# Editing a nanobody against 2,3-diketo-5-methylthio-1-phosphopentane phosphatase

The target was 2,3-diketo-5-methylthio-1-phosphopentane phosphatase from the Cyanobacteriota/Melainabacteria group.

Target sequence: MRKKIVVSDFDGTITKKDTLSKFLEDYADPRWLDIENDWRDGKFGSQECLTRQFALVPNLNPQMIDEFLDTVEIDKGFIPFANKAKENNVPVVILSDGLDYFINKILDKHNLDYINVITNHAYFNEYGKFIIEFPNDSSKCTNDAGTCKCKVVNNLKKLYETLYYVGDGASDFCVSKHPDVLFAKSGLAQYCKNNAINFIEYKTYDQLIDEVF

Starting nanobody, numbered sequentially along its chain: QVQLQESGGGLVQAGGSLRLSCATSTHNLKNYDSAWFRQAPGKEREFVAVLRAIGDPTDYANSVKNRFTISRDNAKNTVYLQMNSLKPEDTAVYYCAADQPEFDLTDPSEVDNWGQGTQVTVSS

Predicted complex (target, then binder):
Amino acid sequence: MRKKIVVSDFDGTITKKDTLSKFLEDYADPRWLDIENDWRDGKFGSQECLTRQFALVPNLNPQMIDEFLDTVEIDKGFIPFANKAKENNVPVVILSDGLDYFINKILDKHNLDYINVITNHAYFNEYGKFIIEFPNDSSKCTNDAGTCKCKVVNNLKKLYETLYYVGDGASDFCVSKHPDVLFAKSGLAQYCKNNAINFIEYKTYDQLIDEVF
Amino acid sequence: QVQLQESGGGLVQAGGSLRLSCATSTHNLKNYDSAWFRQAPGKEREFVAVLRAIGDPTDYANSVKNRFTISRDNAKNTVYLQMNSLKPEDTAVYYCAADQPEFDLTDPSEVDNWGQGTQVTVSS
């Protein structure tokens, strides 16, 4: 049995800000916010939310995304953390409700493309249309998020002695009791305090190095 | 969920070897669990081998252990099944599947999309 694995949220955890929200703020018709507020109010799941929000981006194309991605900042402490994990043969896995099209390009920019990414799939088809595909029937997951974070974490726990989870927000709430060690900041930290869930608070990713290694 | 193309089957004599390939142009297979299944005439599809995305652990059906090897070439985005010491009972149509780690790819009922497969025939 392998010793350690690190499972990490991406937006707001590895990136400094929520990448998809910032993209939509910059490029979408302002009605995207109404859709997000309806999602927060529980009117529909993340899959419908994402699909409808991206439909509000006029003339969406690869160059638009590339220009946006040039502005995305990551937590600089993630790089030495990932390097230390690689040196110690500890897998780091990104587990995200976002889109692989964005995540893979951000990782490639920082030479982190070796990191496994479990997320929703997106691509431009042969007609230049941006297609978002969700894993199987998302109704199989309790939060209708596309990628089911709880099922992935529970499956990985069977293979590793210690599973570390790193997160920051609402997408991580369902996972919060499942990891052996939870690192939390922002809304996730507050959620854990309110629900008496054990966690280690952090601000930057390099602070995790001494806790994991 | 990932649509894959199987290839590499054929006719081979007992004791021989074949390598099957499983590829896609749409998904990066390093991020997916990949598995091989087979279906002999008149039988149900059965699990053969799985390669997990995270950490690359493998598992095999008992009937093929130490004879078959599953692997992935990330540069070619291709999953392979190396079949050595083939026996007539290995004769079957072979199918590959890939999905996210939240699904159990050792269970054929967890596979929603099957390709055409590739025929392996082992003569005695």
């Amino acid at each position: 049995m392998r010793k350690k694995i690190v499972v990490s949220d991406f937006d707001g955890t590895i990136t400094k800000k929520d990448t998809l929200s910032k993209f939509l703020e910059d490029y979408a018709d302002p009605r995207w916010l109404d859709i997000e507020n309806d999602w927060r109010d529980g009117k529909f799941g993340s899959q419908e939310c994402l699909t409808r929000q991206f439909a509000l981006v006029p003339n969406l194309n690869p160059q638009m995304i590339d220009e946006f991605l040039d502005t995305v900042e990551i937590d600089k402490g993630f790089i030495p953390f990932a390097n230390k994990a690689k040196e110690n043969n500890v897998p780091v896995v990104i587990l995200s409700d976002g889109l692989d099209y964005f995540i893979n390009k951000i990782l490639d920019k920082h030479n982190l493309d070796y990191i496994n990414v479990i997320t929703n799939h997106a691509y431009f088809n042969e007609y230049g249309k941006f297609i978002i595909e969700f894993p199987n029937d998302s109704s199989k997951c309790t939060n209708d998020a596309g990628t089911c974070k709880c099922k992935v974490v529970n499956n990985l726990k069977k293979l590793y002695e210690t599973l570390y989870y790193v997160g920051d927000g609402a997408s991580d709430f369902c996972v919060s009791k499942h990891p052996d060690v939870l690192f939390a900041k922002s809304g996730l930290a507050q959620y854990c305090k309110n629900n008496a869930i054990n966690f280690i608070e952090y601000k930057t990713y390099d602070q995790l190095i001494d806790e994991v290694f | 969920q990932v649509q894959l193309q199987e290839s590499g089957g054929g006719l081979v004599q007992a004791g021989g070897s074949l390598r099957l390939s499983c590829a896609t142009s749409t998904h990066n297979l390093k991020n997916y669990d990949s598995a091989w299944f087979r279906q002999a005439p008149g039988k149900e599809r059965e699990f053969v081998a799985v390669l997990r995305a995270i950490g690359d652990p493998t598992d095999y059906a008992n009937s093929v252990k130490n004879r078959f090897t599953i692997s992935r070439d990330n540069a070619k985005n291709t999953v392979y099944l190396q079949m050595n010491s083939l026996k007539p009972e290995d004769t079957a149509v072979y199918y590959c599947a890939a999905d996210q780690p939240e699904f159990d790819l050792t269970d054929p009922s967890e596979v929603d999309n099957w390709g055409q497969g590739t025929q392996v025939t082992v003569s005695s």

None of these binders was made or assayed; all structures and binding effects are predictions.

## 1. T26L, N31F and D99Y

In the binder's CDR1, the T26 backbone hydrogen-bonded to target H121, while N31 bonded to target N116 and the backbone of V117. D99, in CDR3, had no consistent partner.

The mutant ranked far worse than the starting design, which remained the template. It could not be placed reliably on the target. Phenylalanine cannot reproduce asparagine's side-chain hydrogen bonds, making N31F a plausible but unproven cause.

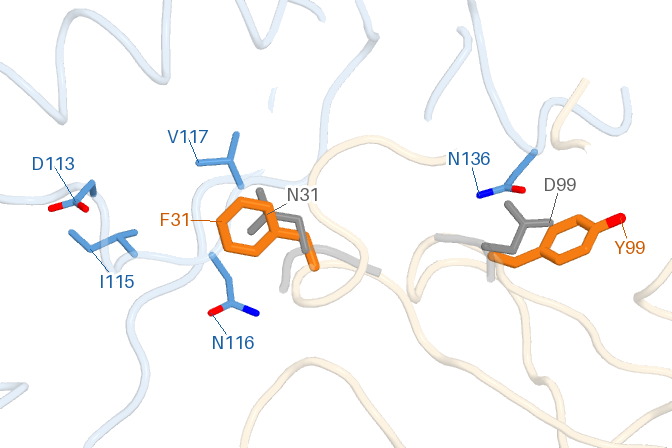
N31F and D99Y are shown near target N116, V117 and N136, with old side chains gray, new ones orange and target residues blue. In every panel, a dashed line is a polar contact in that particular model; the description keeps to bonds found in a majority of the models.

## 2. A53N

Binder A53, in CDR2, only grazed target N116.

Predicted affinity decreased sharply, and the edit was dropped. No dependable binding geometry emerged. So faint a contact explained little, although the position may have lacked room for a larger, polar side chain.

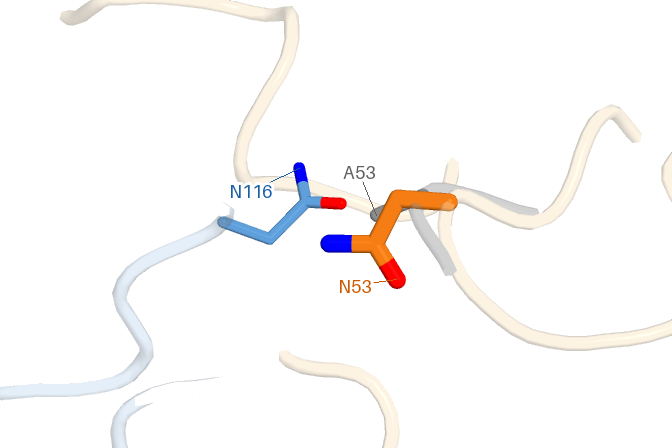
A53N is shown beside target N116, with the mutant laid onto the template's pose.

## 3. R52Y and F103K

R52 in the binder's CDR2 made no lasting contact, whereas F103 in CDR3 rested against target N136 and K140.

This mutant ranked better and became the template. Y52 lay against target L159, while K103 merely brushed target N136 and N155. Elsewhere, binder I54 gained contact with target I5 and a backbone hydrogen bond to Y160, and binder E102 bonded to target N136. An aromatic ring probably suited the leucine better than a charged arginine had, though neither edit was tried alone.

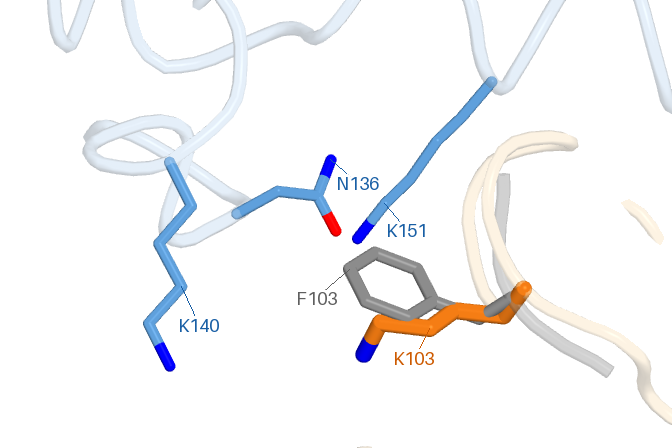
F103K is shown with target N136, K140 and K151.

## 4. T26L, K30S and P101Y

Binder T26 bonded through its backbone to target H121. K30, also in CDR1, hydrogen-bonded to the target backbone at D113 and I115. P101, in CDR3, sat against target I118, its backbone bonding to N155.

The combination ranked far lower, with no trustworthy pose, and was discarded. Serine was probably too short to replace lysine, and tyrosine may have crowded the proline's site.

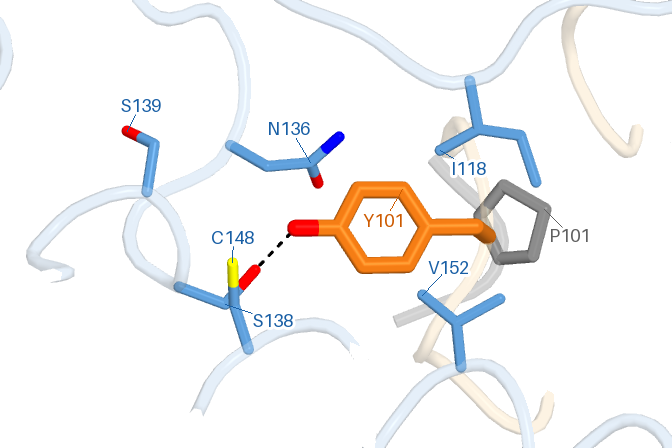
P101Y is shown with target I118, N136, C148 and V152.

## 5. G55R, Q100N and P101N

The backbone of binder G55, in CDR2, bonded to target R2. In CDR3, Q100 bonded to the target's T119 backbone and touched P135, while P101 covered target I118.

A large decrease in predicted affinity left the template unchanged. The complex was too uncertain to interpret, but arginine near target R2 could have caused repulsion, and the asparagines may have sacrificed reach at position 100 and nonpolar contact at 101.

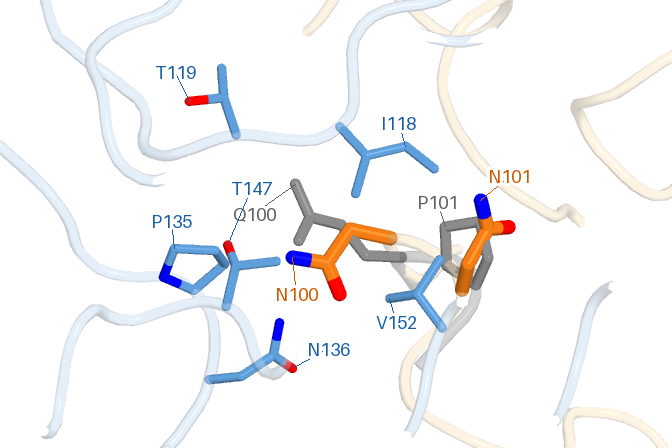
Q100N and P101N are overlaid on the template's pose near target I118, T119 and P135.

## 6. Y52F and E102L

Binder Y52 touched target L159. E102, in CDR3, hydrogen-bonded to target N136 and the C148 backbone, lay along K151 and V152, and bonded through its own backbone to N155.

The pair ranked much worse and was not kept. F52 had no steady partner, and L102 lay against target V152, N155 and L156 without the glutamate's hydrogen bonds. Despite some new contacts elsewhere, binder N31 lost its bond to target N116, and binder I54 lost contact with target I5 and N116. Removing the glutamate may have unsettled the wider interface, though the missing tyrosine hydroxyl could also have mattered.

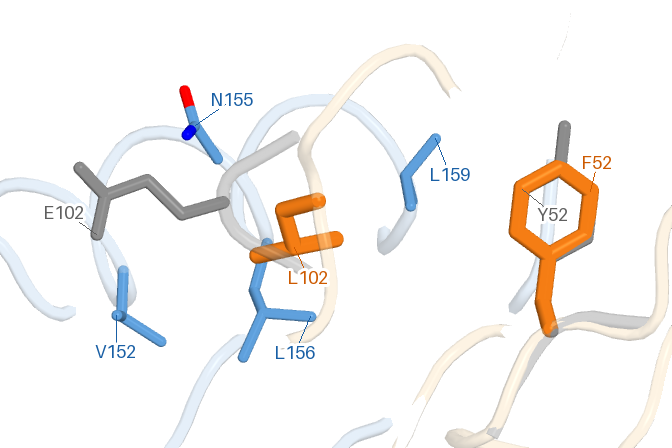
E102L and Y52F are shown near target V152, N155, L156 and L159, with the template laid onto the mutant's pose.

## 7. H27S and P101D

H27 in the binder's CDR1 leaned on target H121, and binder P101 on target I118.

Predicted affinity fell steeply, so the template stood. The mutant had no convincing placement. Serine offered no ring to meet target H121, and aspartate probably put charge against a nonpolar surface while loosening the loop.

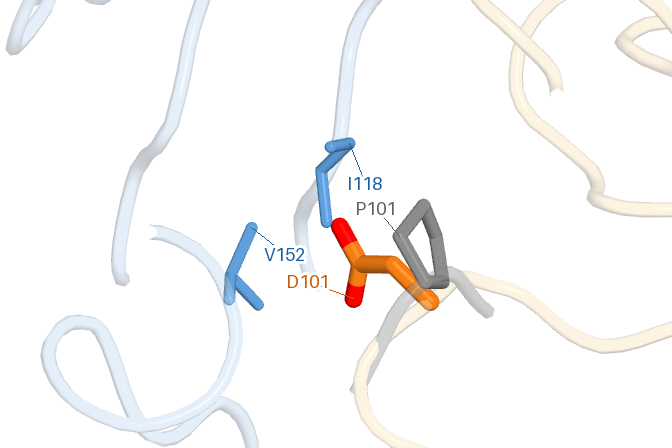
P101D is overlaid on the template's pose beside target I118 and V152.

## 8. I54K, G55H and E102R

Binder I54, in CDR2, nestled among target I5, V93, N116 and L156. Binder G55 bonded to target R2, and E102 to target N136, C148 and N155.

The mutant ranked far below the template and was set aside. Its binding mode was unresolved. Lysine in a largely hydrophobic pocket and arginine beside target K151 were both plausible liabilities, as was losing glycine's flexibility.

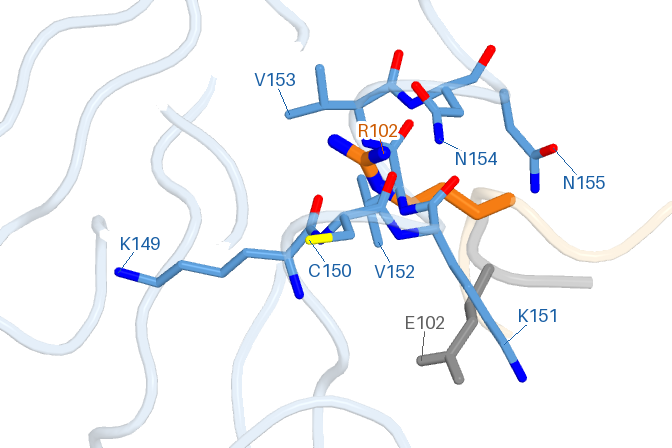
E102R is overlaid on the template's pose near target K149, K151, V152 and N155.

## 9. N31F, Y52F and P57V

Binder N31 bonded to and rested on target N116 and V117. In CDR2, Y52 met target L159, and P57 lightly touched target Y160.

These edits ranked far worse, gave no reliable complex and were abandoned. N31F again suggested a cost from lost hydrogen bonds, but Y52F had also appeared in a much poorer mutant, so the cause stayed open.

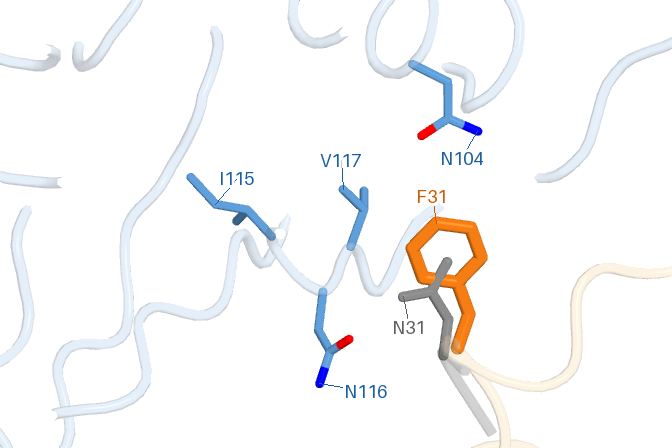
N31F is shown with target N104, I115, N116 and V117.

## 10. I54V

Binder I54 occupied the pocket formed by target strand residues I5 and V93, loop residue N116 and helix residue L156. Its backbone bonded to target Y160.

Predicted affinity increased, and V54 entered the template. Valine kept the same partners, so the contacts did not explain the gain. Being a carbon smaller but still β-branched, it may have fitted with less strain.

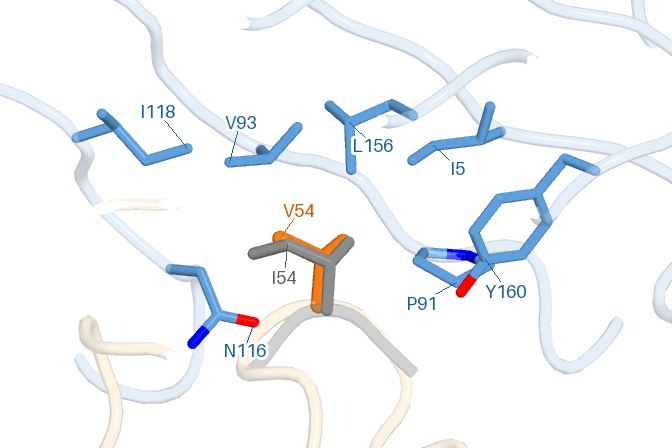
I54V is shown among target I5, V93, N116, L156 and Y160.

## 11. V54L

Binder V54 sat against target I5, V93, N116 and L156, with the backbone bond to Y160 intact.

With leucine, the design ranked far lower, and valine stayed. No credible pose was found. Size alone seemed an unlikely reason, because isoleucine had been accommodated. Leucine branches farther from the backbone, which suggested that the pocket was selective for shape.

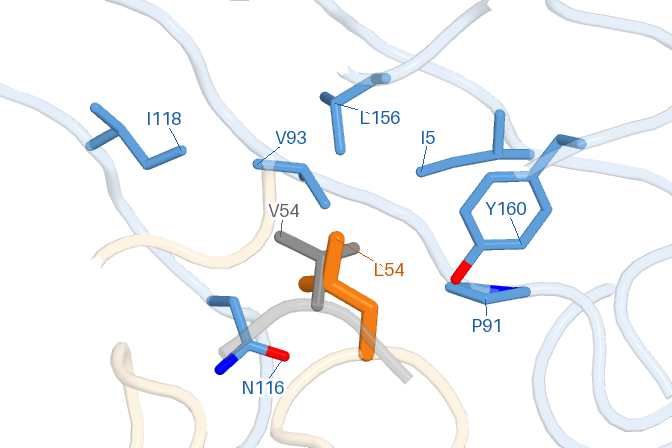
V54L is shown among target I5, V93, N116, L156 and Y160.

## 12. T26L, P57I and D112W

Binder T26 made its backbone bond to target H121. P57 in CDR2 only skimmed target Y160, as D112 in CDR3 did target P135.

The mutant ranked higher, and all three edits were carried forward. L26 had no persistent contact, but I57 pressed against target R2 and Y160, and W112 spread over target P135, N136 and D137. Binder V54 and E102 gained packing against target P91 and C148, respectively, and binder K103 bonded to the target's P135 backbone. Larger side chains at lightly engaged positions probably added useful contact surface, although no edit's share was isolated.

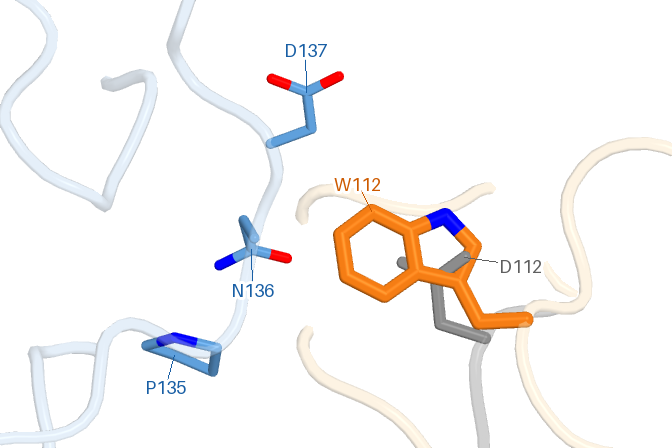
D112W is shown with target P135, N136 and D137.

## 13. K30F and N31Q

Binder K30 bonded to the target backbone at D113 and I115, and through its own backbone to N116. Binder N31 bonded to target N116 and V117.

The template was retained, because predicted affinity decreased greatly. Q31 preserved the asparagine's contacts, whereas F30 lay on target Y114 and N116 without the lysine's hydrogen bonds. This pointed to K30F, since a phenyl ring cannot replace an amine as a donor to backbone carbonyls, but a cost from the longer glutamine could not be excluded.

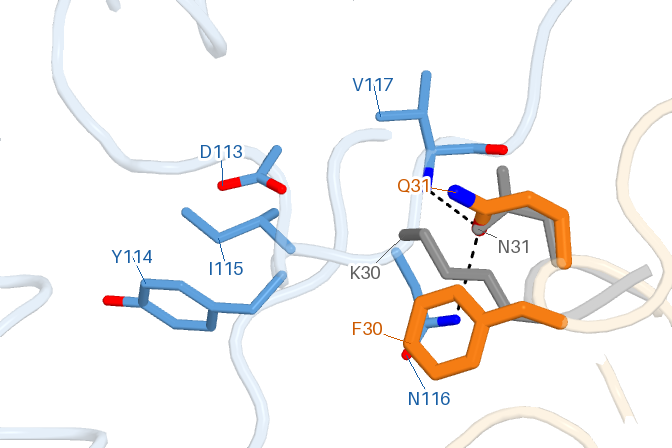
N31Q and K30F are shown along target D113 to V117.

## 14. V54P, G55E and P101S

Binder V54 filled the hydrophobic pocket, and P101 touched target I118. The backbones of binder V54, G55 and P101 bonded to target Y160, R2 and N155, respectively.

This mutant ranked much lower and was rejected. Its position on the target was uncertain. Adding one proline, removing another and replacing a glycine may have reshaped both loops, outweighing any attraction between glutamate and target R2.

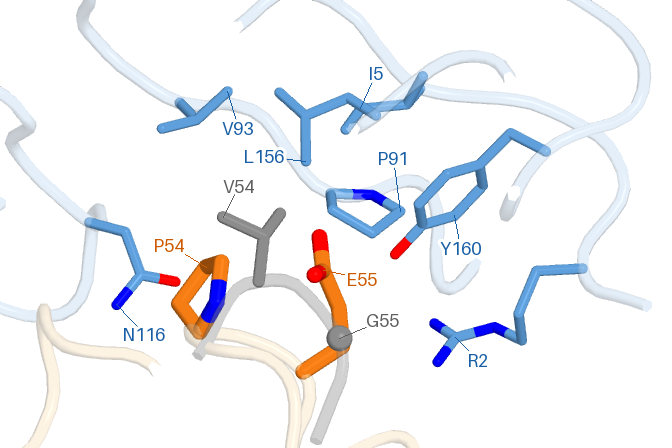
V54P and G55E are overlaid on the template's pose near target R2, I5, V93 and Y160.

## 15. Y52P and V54T

Binder Y52 rested on target L159, and V54 on target I5, P91, V93, N116 and L156.

Predicted affinity dropped markedly, and neither edit was adopted. With no reliable pose, the reasons were conjectural: threonine resembles valine in shape but would bring a hydroxyl into nonpolar surroundings, while proline removed the aromatic ring and may have distorted CDR2.

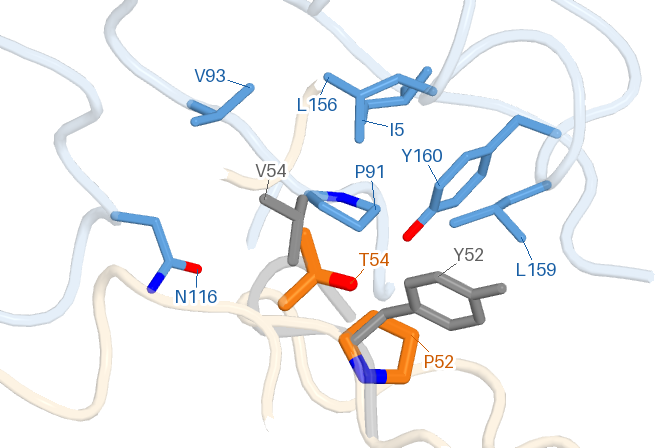
V54T and Y52P are overlaid on the template's pose near target I5, V93, L156 and L159.

## The resulting design and what the predictions favor

Mutant 12 was the best design and ranked far better than the starting nanobody. It carried T26L, R52Y, I54V, P57I, F103K and D112W.

Final sequence: QVQLQESGGGLVQAGGSLRLSCATSLHNLKNYDSAWFRQAPGKEREFVAVLYAVGDITDYANSVKNRFTISRDNAKNTVYLQMNSLKPEDTAVYYCAADQPEKDLTDPSEVWNWGQGTQVTVSS

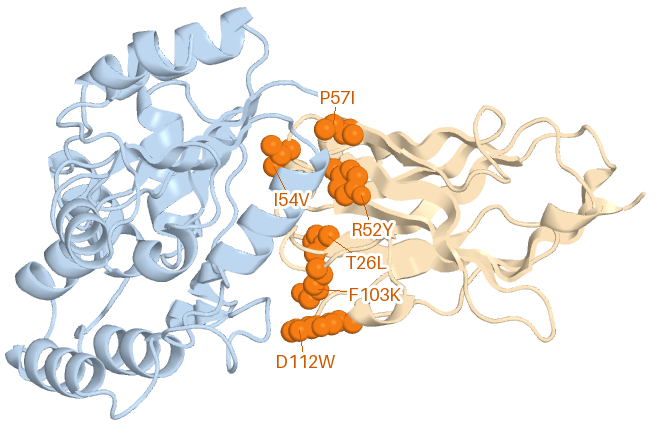
The final complex is shown with the target pale blue, the binder pale orange and side chains that differ from the start as orange spheres.

In CDR2, the predictions favor a compact, nonpolar, β-branched residue at binder position 54, facing target I5, V93 and L156. Single edits placed valine above isoleucine, leucine far below valine, and alanine far above asparagine at position 53.

The other preferences are less certain because they come from combined edits. The predictions favor keeping the hydrogen bonds of binder K30 and N31 to the target's D113–V117 loop, of binder Q100 to target T119, and of binder E102 to target N136 and C148, while preserving binder H27, G55 and P101. Around these, they favor broad packing surfaces: Y52 on target L159, I57 on target R2 and Y160, and W112 on target P135–D137. They disfavor charge or polarity in the hydrophobic pocket, replacement of G55 or P101, and hydrophobic substitutes for binder K30, N31 or E102.